How does a binder grip a helix that mixes oily side chains with small polar ones? The first reward burial, while the second need hydrogen bonds to replace the water they lose. A nanobody faces this problem on a CxxC motif-containing protein from Alkalibacter.

Target sequence: MGEIKKYTCVVCPKGCSLLVEKTKDEIIVTGQKCPRGVVYGKTEMTDPRRVITSTVAVAGGKEPITSVKTTAGVPKAQIFDVMSTINSVHLKSPCKRGDVIIKNINGTGADLVVTRSC

Starting nanobody: EVQLVESGGGLVQAGESLRLSCAASGSISRHRPMGWYRQPPGKQREGVAAILRLDRLMYAESVKGRFAISKANAKNTVYLQMNSLRPEDTAVYYCKVIINGVQYWGQGTQVTVSS

The predicted pose of the binder on its target:
């Protein structure tokens, strides 16, 4: 019944190996050496997030692509969708580092921004 | 005005193969991301495979090596070849295209894999 996953805690100086078990509505974290490991483990089990970096097409620039990133972590379950949206983007030069291409991409709360002027 | 129609679903036994088709109305540029998603019973919809810009392919880890996405631009059709099917592949499969940031979805086709 329970779902069990392992994570390496990134908030603990020792990089604790966490064991996180999810049953019905309970989430149990073990292996932590500090209270922050419990919070980290629960978050990774319930709402894992990742910043996405990628490229997009550019028309009329020195190069046919430029680099982009999300301004915050997007839910891991939405990365496939966010990557697809990013790949639909066609910018027109000039563009500047920091320009917001898409606000609140895919409803994630994160924006897509240019990381290299083009 | 873009409409997507999936077909090719059905009931199969584990280890068998199915080929899904998604026909799009209207002109779909080769530069538009197209892909397949699935919604297993009682679960959220998840990405399966996509053809991205410059024909780059993206697969969910759970299907990598078993599923293959392809397209026939002359027919405005994207395909999903599903090999070595498992009971956990049971889901409604949806086709999606993204045009200028707007997502268009098909109606879905049921795939059921019995053990």
């Amino acid at each position: 019944m329970g779902e069990i996953k392992k994570y390496t805690c990134v908030v603990c100086p020792k990089g604790c190996s966490l064991l996180v078990e999810k049953t019905k509505d309970e989430i149990i974290v073990t292996g932590q050496k500090c209270p922050r490991g419990v919070v980290y483990g629960k978050t990774e089990m319930t709402d894992p997030r990742r910043v996405i970096t990628s490229t997009v097409a550019v028309a009329g620039g020195k190069e046919p692509i430029t680099s982009v990133k999300t301004t915050a972590g997007v839910p891991k379950a939405q990365i496939f969708d966010v990557m697809s949206t990013i790949n639909s983007v066609h910018l027109k030069s000039p563009c500047k580092r920091g320009d917001v291409i898409i606000k609140n991409i895919n409803g994630t709360g994160a924006d897509l921004v240019v990381t290299r002027s083009c | 005005e873009v409409q997507l129609v999936e077909s090719g679903g059905g009931l199969v036994q584990a280890g068998e193969s199915l080929r899904l088709s998604c026909a799009a109305s209207g002109s779909i540029s080769r530069h538009r991301p197209m892909g397949w998603y699935r919604q297993p019973p009682g679960k959220q919809r998840e990405g399966v495979a996509a053809i991205l810009r410059l024909d780059r392919l993206m697969y969910a880890e759970s299907v990598k090596g078993r599923f293959a996405i392809s397209k026939a631009n002359a027919k405005n059709t994207v395909y999903l070849q599903m090999n070595s099917l498992r009971p956990e592949d049971t889901a409604v499969y949806y086709c999606k295209v993204i045009i200028n940031g707007v997502q268009y979805w098909g109606q879905g086709t049921q795939v059921t894999v019995s053990s």

All structures and outcomes here are model predictions, untested by experiment. Numbering runs sequentially along each chain, not by an antibody scheme.

The site centres on the target helix spanning F80 to S88, which the nanobody meets with its three binding loops (CDR1 to CDR3) and framework residue Y37. Each trial edits the reference, meaning the best nanobody so far.

Trial 1. In CDR2, R53 rests against target V56 and N87. What does R to Y at position 53 do?

Prediction: The design ranks worse, and its placement on the target becomes uncertain. A rigid ring probably cannot reproduce arginine's flexible reach.

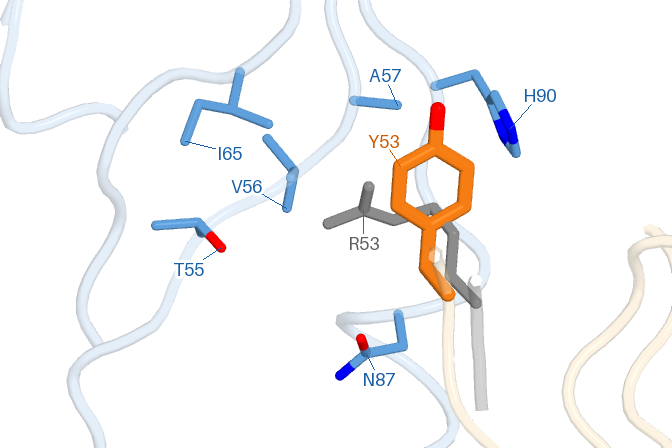
R to Y at position 53, with the old side chain gray, the new one orange and target residues, including V56 and N87, blue. In every panel, a dashed line is a polar contact in that particular model; the description keeps to bonds found in a majority of the models.

Trial 2. Q103 in CDR3 only grazes target N106. How does Q to P at position 103 fare?

Prediction: Predicted binding is improved, and this becomes the reference. Proline makes no lasting target contact, but binder I98 now meets target T85, and the backbone of binder G101 hydrogen-bonds to target S88. Proline may steady the loop in a useful shape.

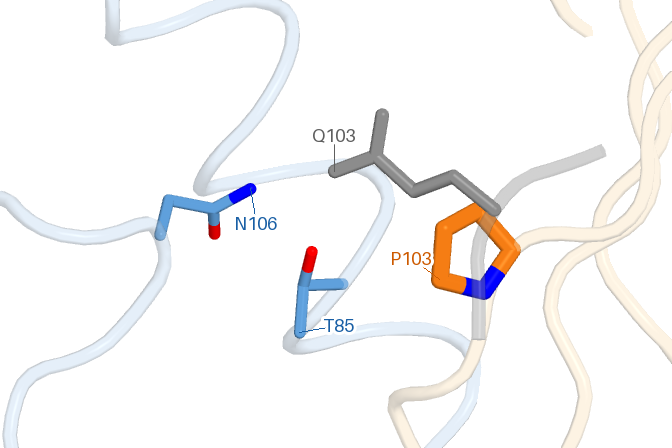
Q to P at position 103, with target T85 and N106.

Trial 3. R30 in CDR1 has no regular contact with the target. What follows from R to S at position 30?

Prediction: Predicted binding is essentially unchanged, so R30 stays. Serine also keeps clear of the target, which probably explains the indifference.

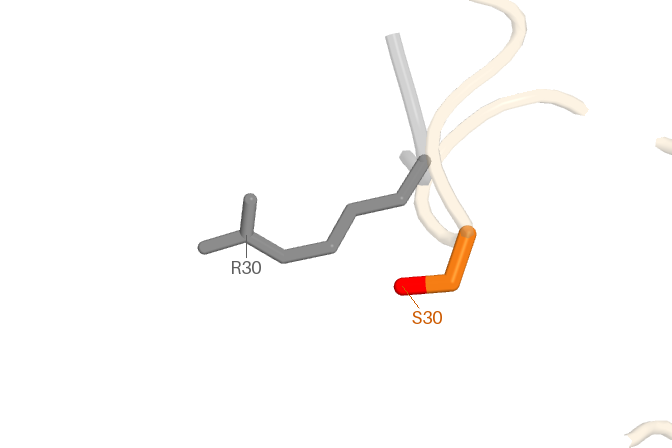
R to S at position 30, with no target residue close enough to draw.

Trial 4. M34 in CDR1 also lacks a consistent target contact. What about M to L at position 34?

Prediction: This ranks better and is carried forward. Leucine stays off the target, yet binder R53 gains a backbone hydrogen bond to target N87, and binder P33 shifts from target N87 to S84. Binder Y37 and I98 lose packing against target D81 and S84, respectively. The benefit seems indirect, perhaps through how the loops settle.

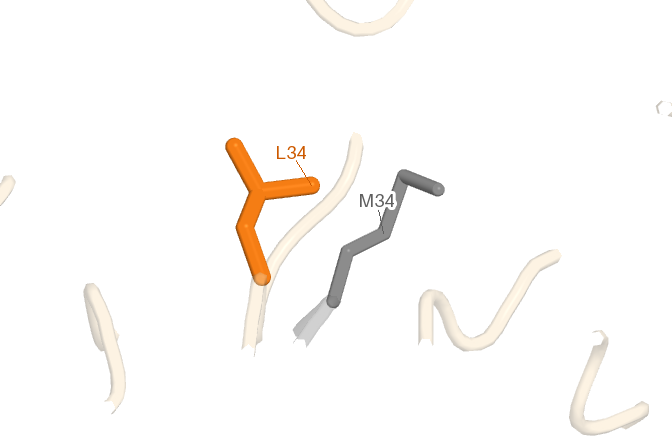
M to L at position 34, with no target residue in range.

Trial 5. P33 in CDR1 sits against target S84 and S88. What comes of P to H at position 33?

Prediction: Predicted binding is greatly reduced, and no reliable binding arrangement emerges. Histidine is probably too bulky so near the helix.

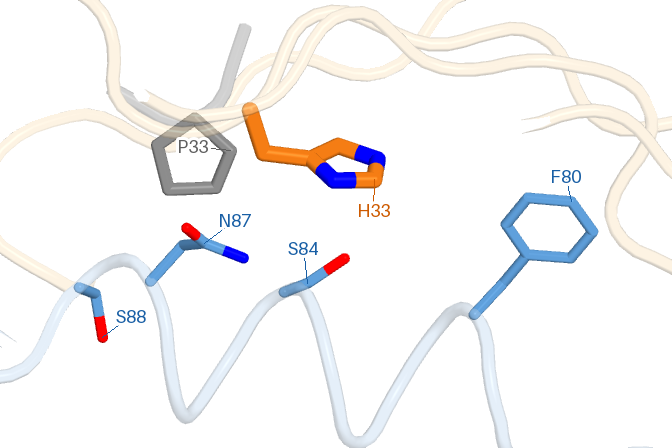
P to H at position 33, with target F80, S84, N87 and S88.

Trial 6. I98 in CDR3 leans on target S88. How does I to V at position 98 compare?

Prediction: It ranks about the same, and the reference keeps isoleucine. Valine still reaches target S88, while binder P33 regains target N87. The extra carbon appears dispensable.

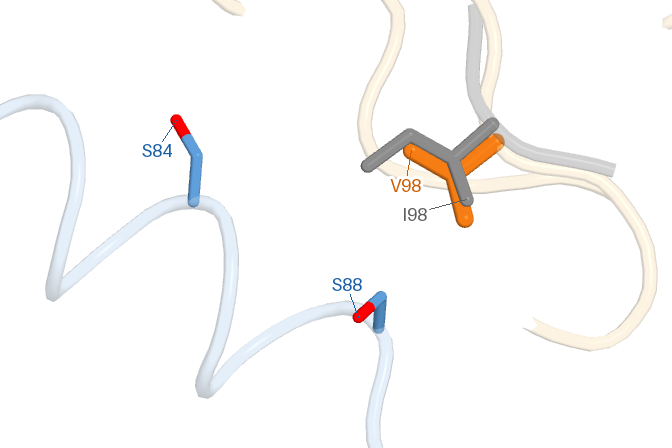
I to V at position 98, with target S84 and S88.

Trial 7. With binder I98 still against target S88, what does I to R at position 98 do?

Prediction: The design ranks far worse and has no dependable placement. Since valine is tolerated, this spot likely suits a compact nonpolar group over a long charged one.

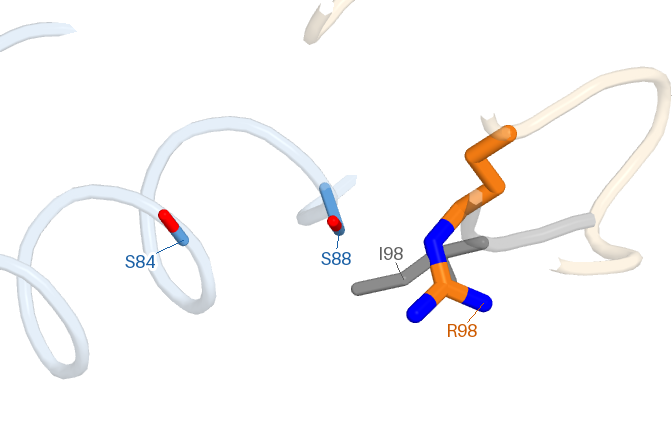
I to R at position 98, with target S84 and S88.

Trial 8. M58 in CDR2 lies across target F80 and M83. What is the effect of M to I at position 58?

Prediction: The nanobody is predicted to bind far more weakly, and its position becomes unclear. Isoleucine is also hydrophobic, so the patch may need methionine's longer, unbranched shape.

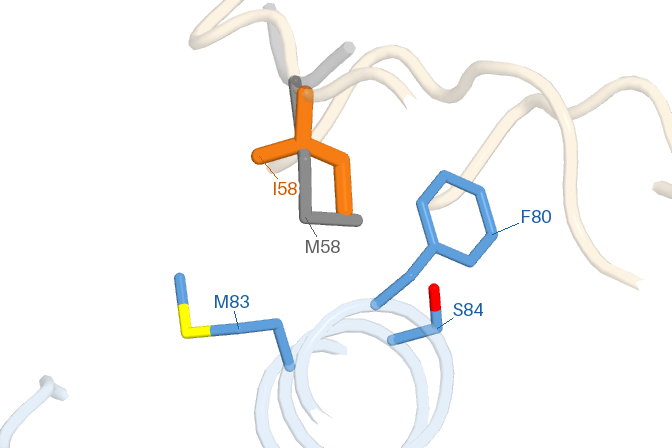
M to I at position 58, with target F80, M83 and S84.

Trial 9. R32 in CDR1 brushes target N87 and S88. What happens with R to Y at position 32?

Prediction: Predicted binding is reduced. Tyrosine brushes the same residues, so the contacts do not explain the loss.

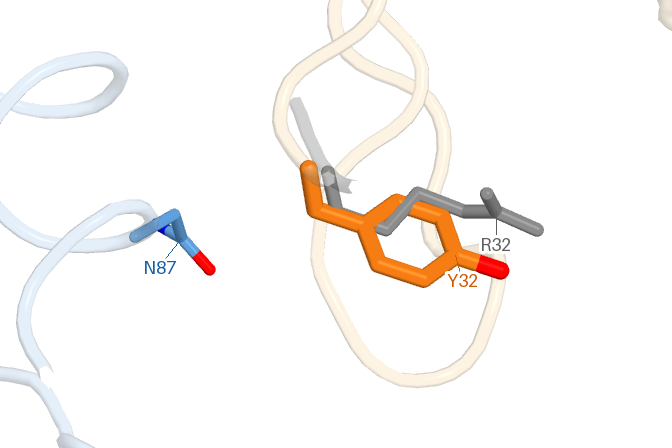
R to Y at position 32, with target N87.

Trial 10. R56 in CDR2 makes marginal contact with target M83. How does R to Q at position 56 fare?

Prediction: It ranks worse. Glutamine holds no persistent target contact, although binder P33 picks up target N87. Arginine's length or charge may matter more than its light contact suggests.

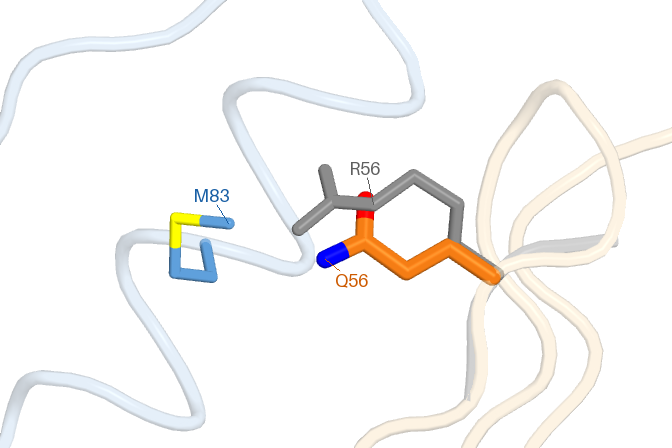
R to Q at position 56, with target M83.

Trial 11. Binder P33 still rests on target S84 and S88. What comes of P to T at position 33?

Prediction: Predicted binding is greatly improved, giving a new reference. Threonine keeps contact with target S84 and hydrogen-bonds to the backbone of both S84 and S88. Binder H31, Y37 and I98 gain packing against target H90, D81 and S84, respectively. Threonine likely fits where histidine cannot, while supplying hydrogen-bond donors that proline lacks.

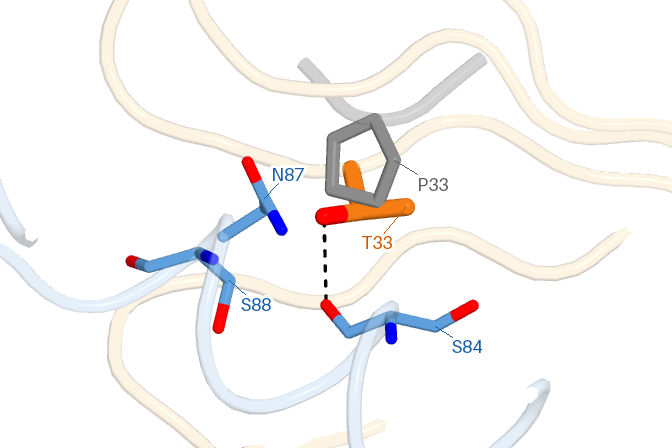
P to T at position 33, with target S84, N87 and S88.

Trial 12. S29 in CDR1 has no stable partner on the target. What does S to G at position 29 do?

Prediction: The ranking hardly moves, and serine stays. Glycine finds no partner either, suggesting that this side chain contributes little.

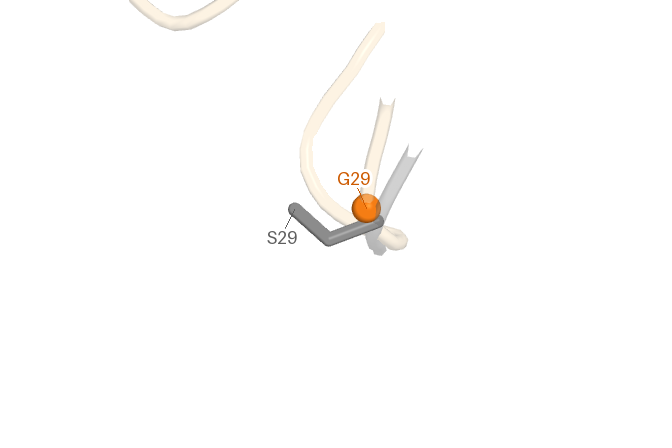
S to G at position 29, with no target residue near enough to show.

Trial 13. L52 in CDR2 presses against target N87. What about L to Q at position 52?

Prediction: The design is predicted to bind more weakly. Glutamine keeps the contact and adds a hydrogen bond to target N87, but binder R53 loses both its packing and its backbone hydrogen bond there. The new bond apparently fails to repay its neighbour's losses.

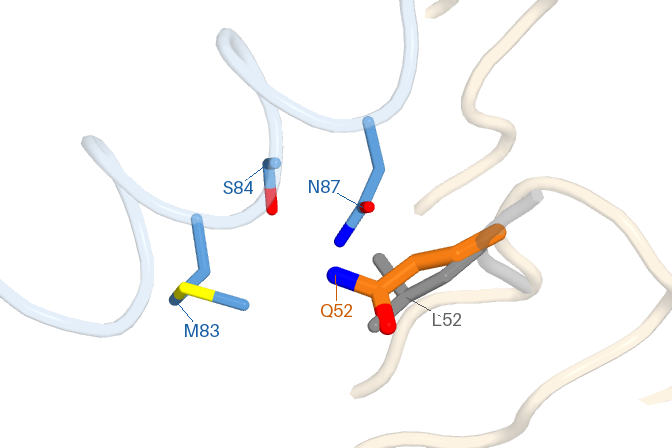
L to Q at position 52, with target M83, S84 and N87.

Trial 14. Binder R30 remains off the target in a reference that now carries L34 and T33. How does R to S at position 30 fare here?

Prediction: Again predicted binding is about unchanged, and the edit is not kept. Serine still engages nothing on the target.

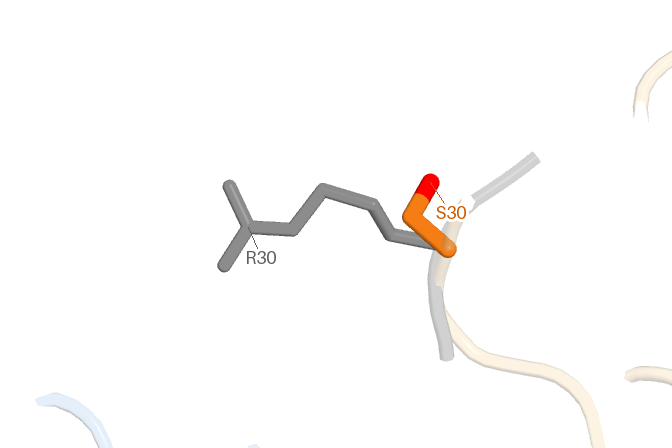
R to S at position 30, with no target residue within drawing distance.

Trial 15. N100 in CDR3 hydrogen-bonds backbone to backbone with target S88, and also bonds to the backbone of target H90. What follows from N to W at position 100?

Prediction: The design ranks far worse, with no well-defined complex. The large ring probably cannot fit where asparagine approaches the target backbone.

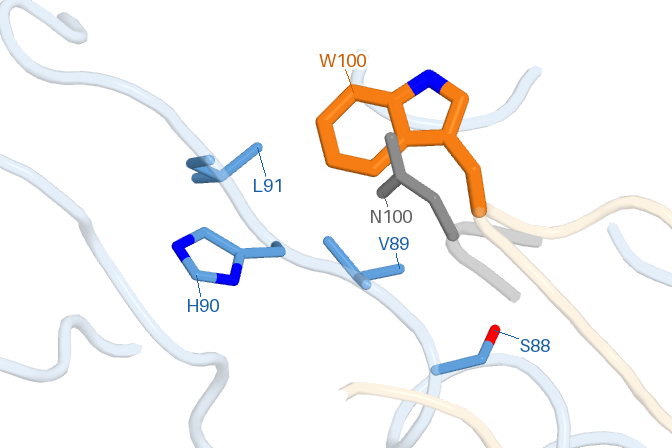
N to W at position 100, with target S88, V89, H90 and L91.

Trial 16. Binder L52 still contacts target N87. What does L to S at position 52 do?

Prediction: Predicted binding is reduced. Serine touches target N87 and binder M58 gains target S84, but binder R53 loses its hydrogen bond to target T55 and its hold on N87. Both polar replacements disturb R53, suggesting that leucine helps position it.

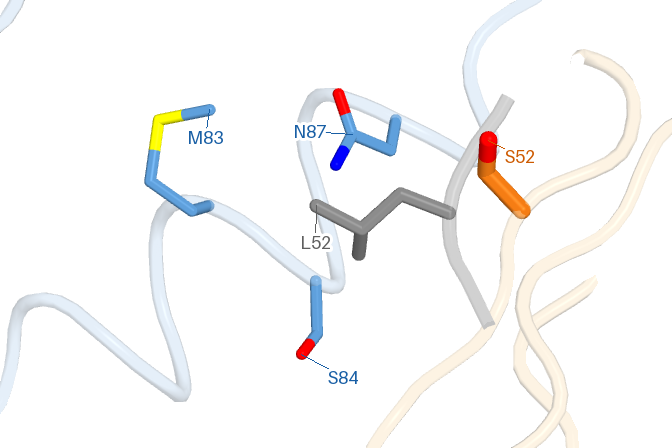
L to S at position 52, with target M83, S84 and N87.

Trial 17. Binder T33 touches target S84 and bonds to the backbone of S84 and S88. How does T to N at position 33 compare?

Prediction: It ranks far worse. Asparagine keeps the bond to target S84 and rests against N87 and S88, but the bond to S88 disappears. Binder H31 and I98 lose target H90 and T85, respectively, and binder R53 loses its backbone bond to target N87. Polarity alone seems insufficient without threonine's size and geometry.

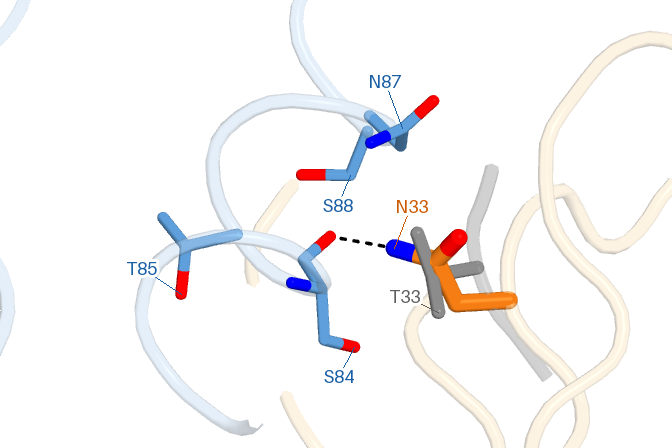
T to N at position 33, with target S84, T85, N87 and S88.

The best design, from trial 11, combines Q to P at position 103, M to L at position 34 and P to T at position 33. It ranks far better than the start, and its interface is confidently modelled.

Final nanobody: EVQLVESGGGLVQAGESLRLSCAASGSISRHRTLGWYRQPPGKQREGVAAILRLDRLMYAESVKGRFAISKANAKNTVYLQMNSLRPEDTAVYYCKVIINGVPYWGQGTQVTVSS

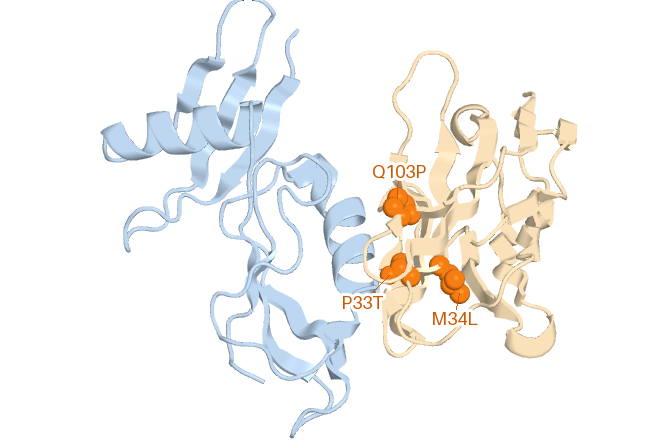
The final complex, with the target pale blue, the binder pale orange and side chains that differ from the start as orange spheres.

The predictions favor a binder that covers the helix's oily end and hydrogen-bonds closely to its polar end. At the oily end, binder Y37, A50 and flexible M58 cover target F80, with M58 also reaching target M83 and Y37 bonding to target D81. At the polar end, compact binder T33 and N100 bond to the target backbone at S84, S88 and H90, beside a branched nonpolar residue at binder position 98. Binder L52, R53 and R56 gather around target N87, where leucine and the two arginines outrank the replacements tried. Binder L34 and P103 appear to help indirectly.

The predictions disfavor bulky rings at binder positions 33 and 100, asparagine at 33, arginine at 98, isoleucine at 58 and tyrosine at 32 or 53. They also disfavor polar replacements at 52, even one that adds a hydrogen bond of its own.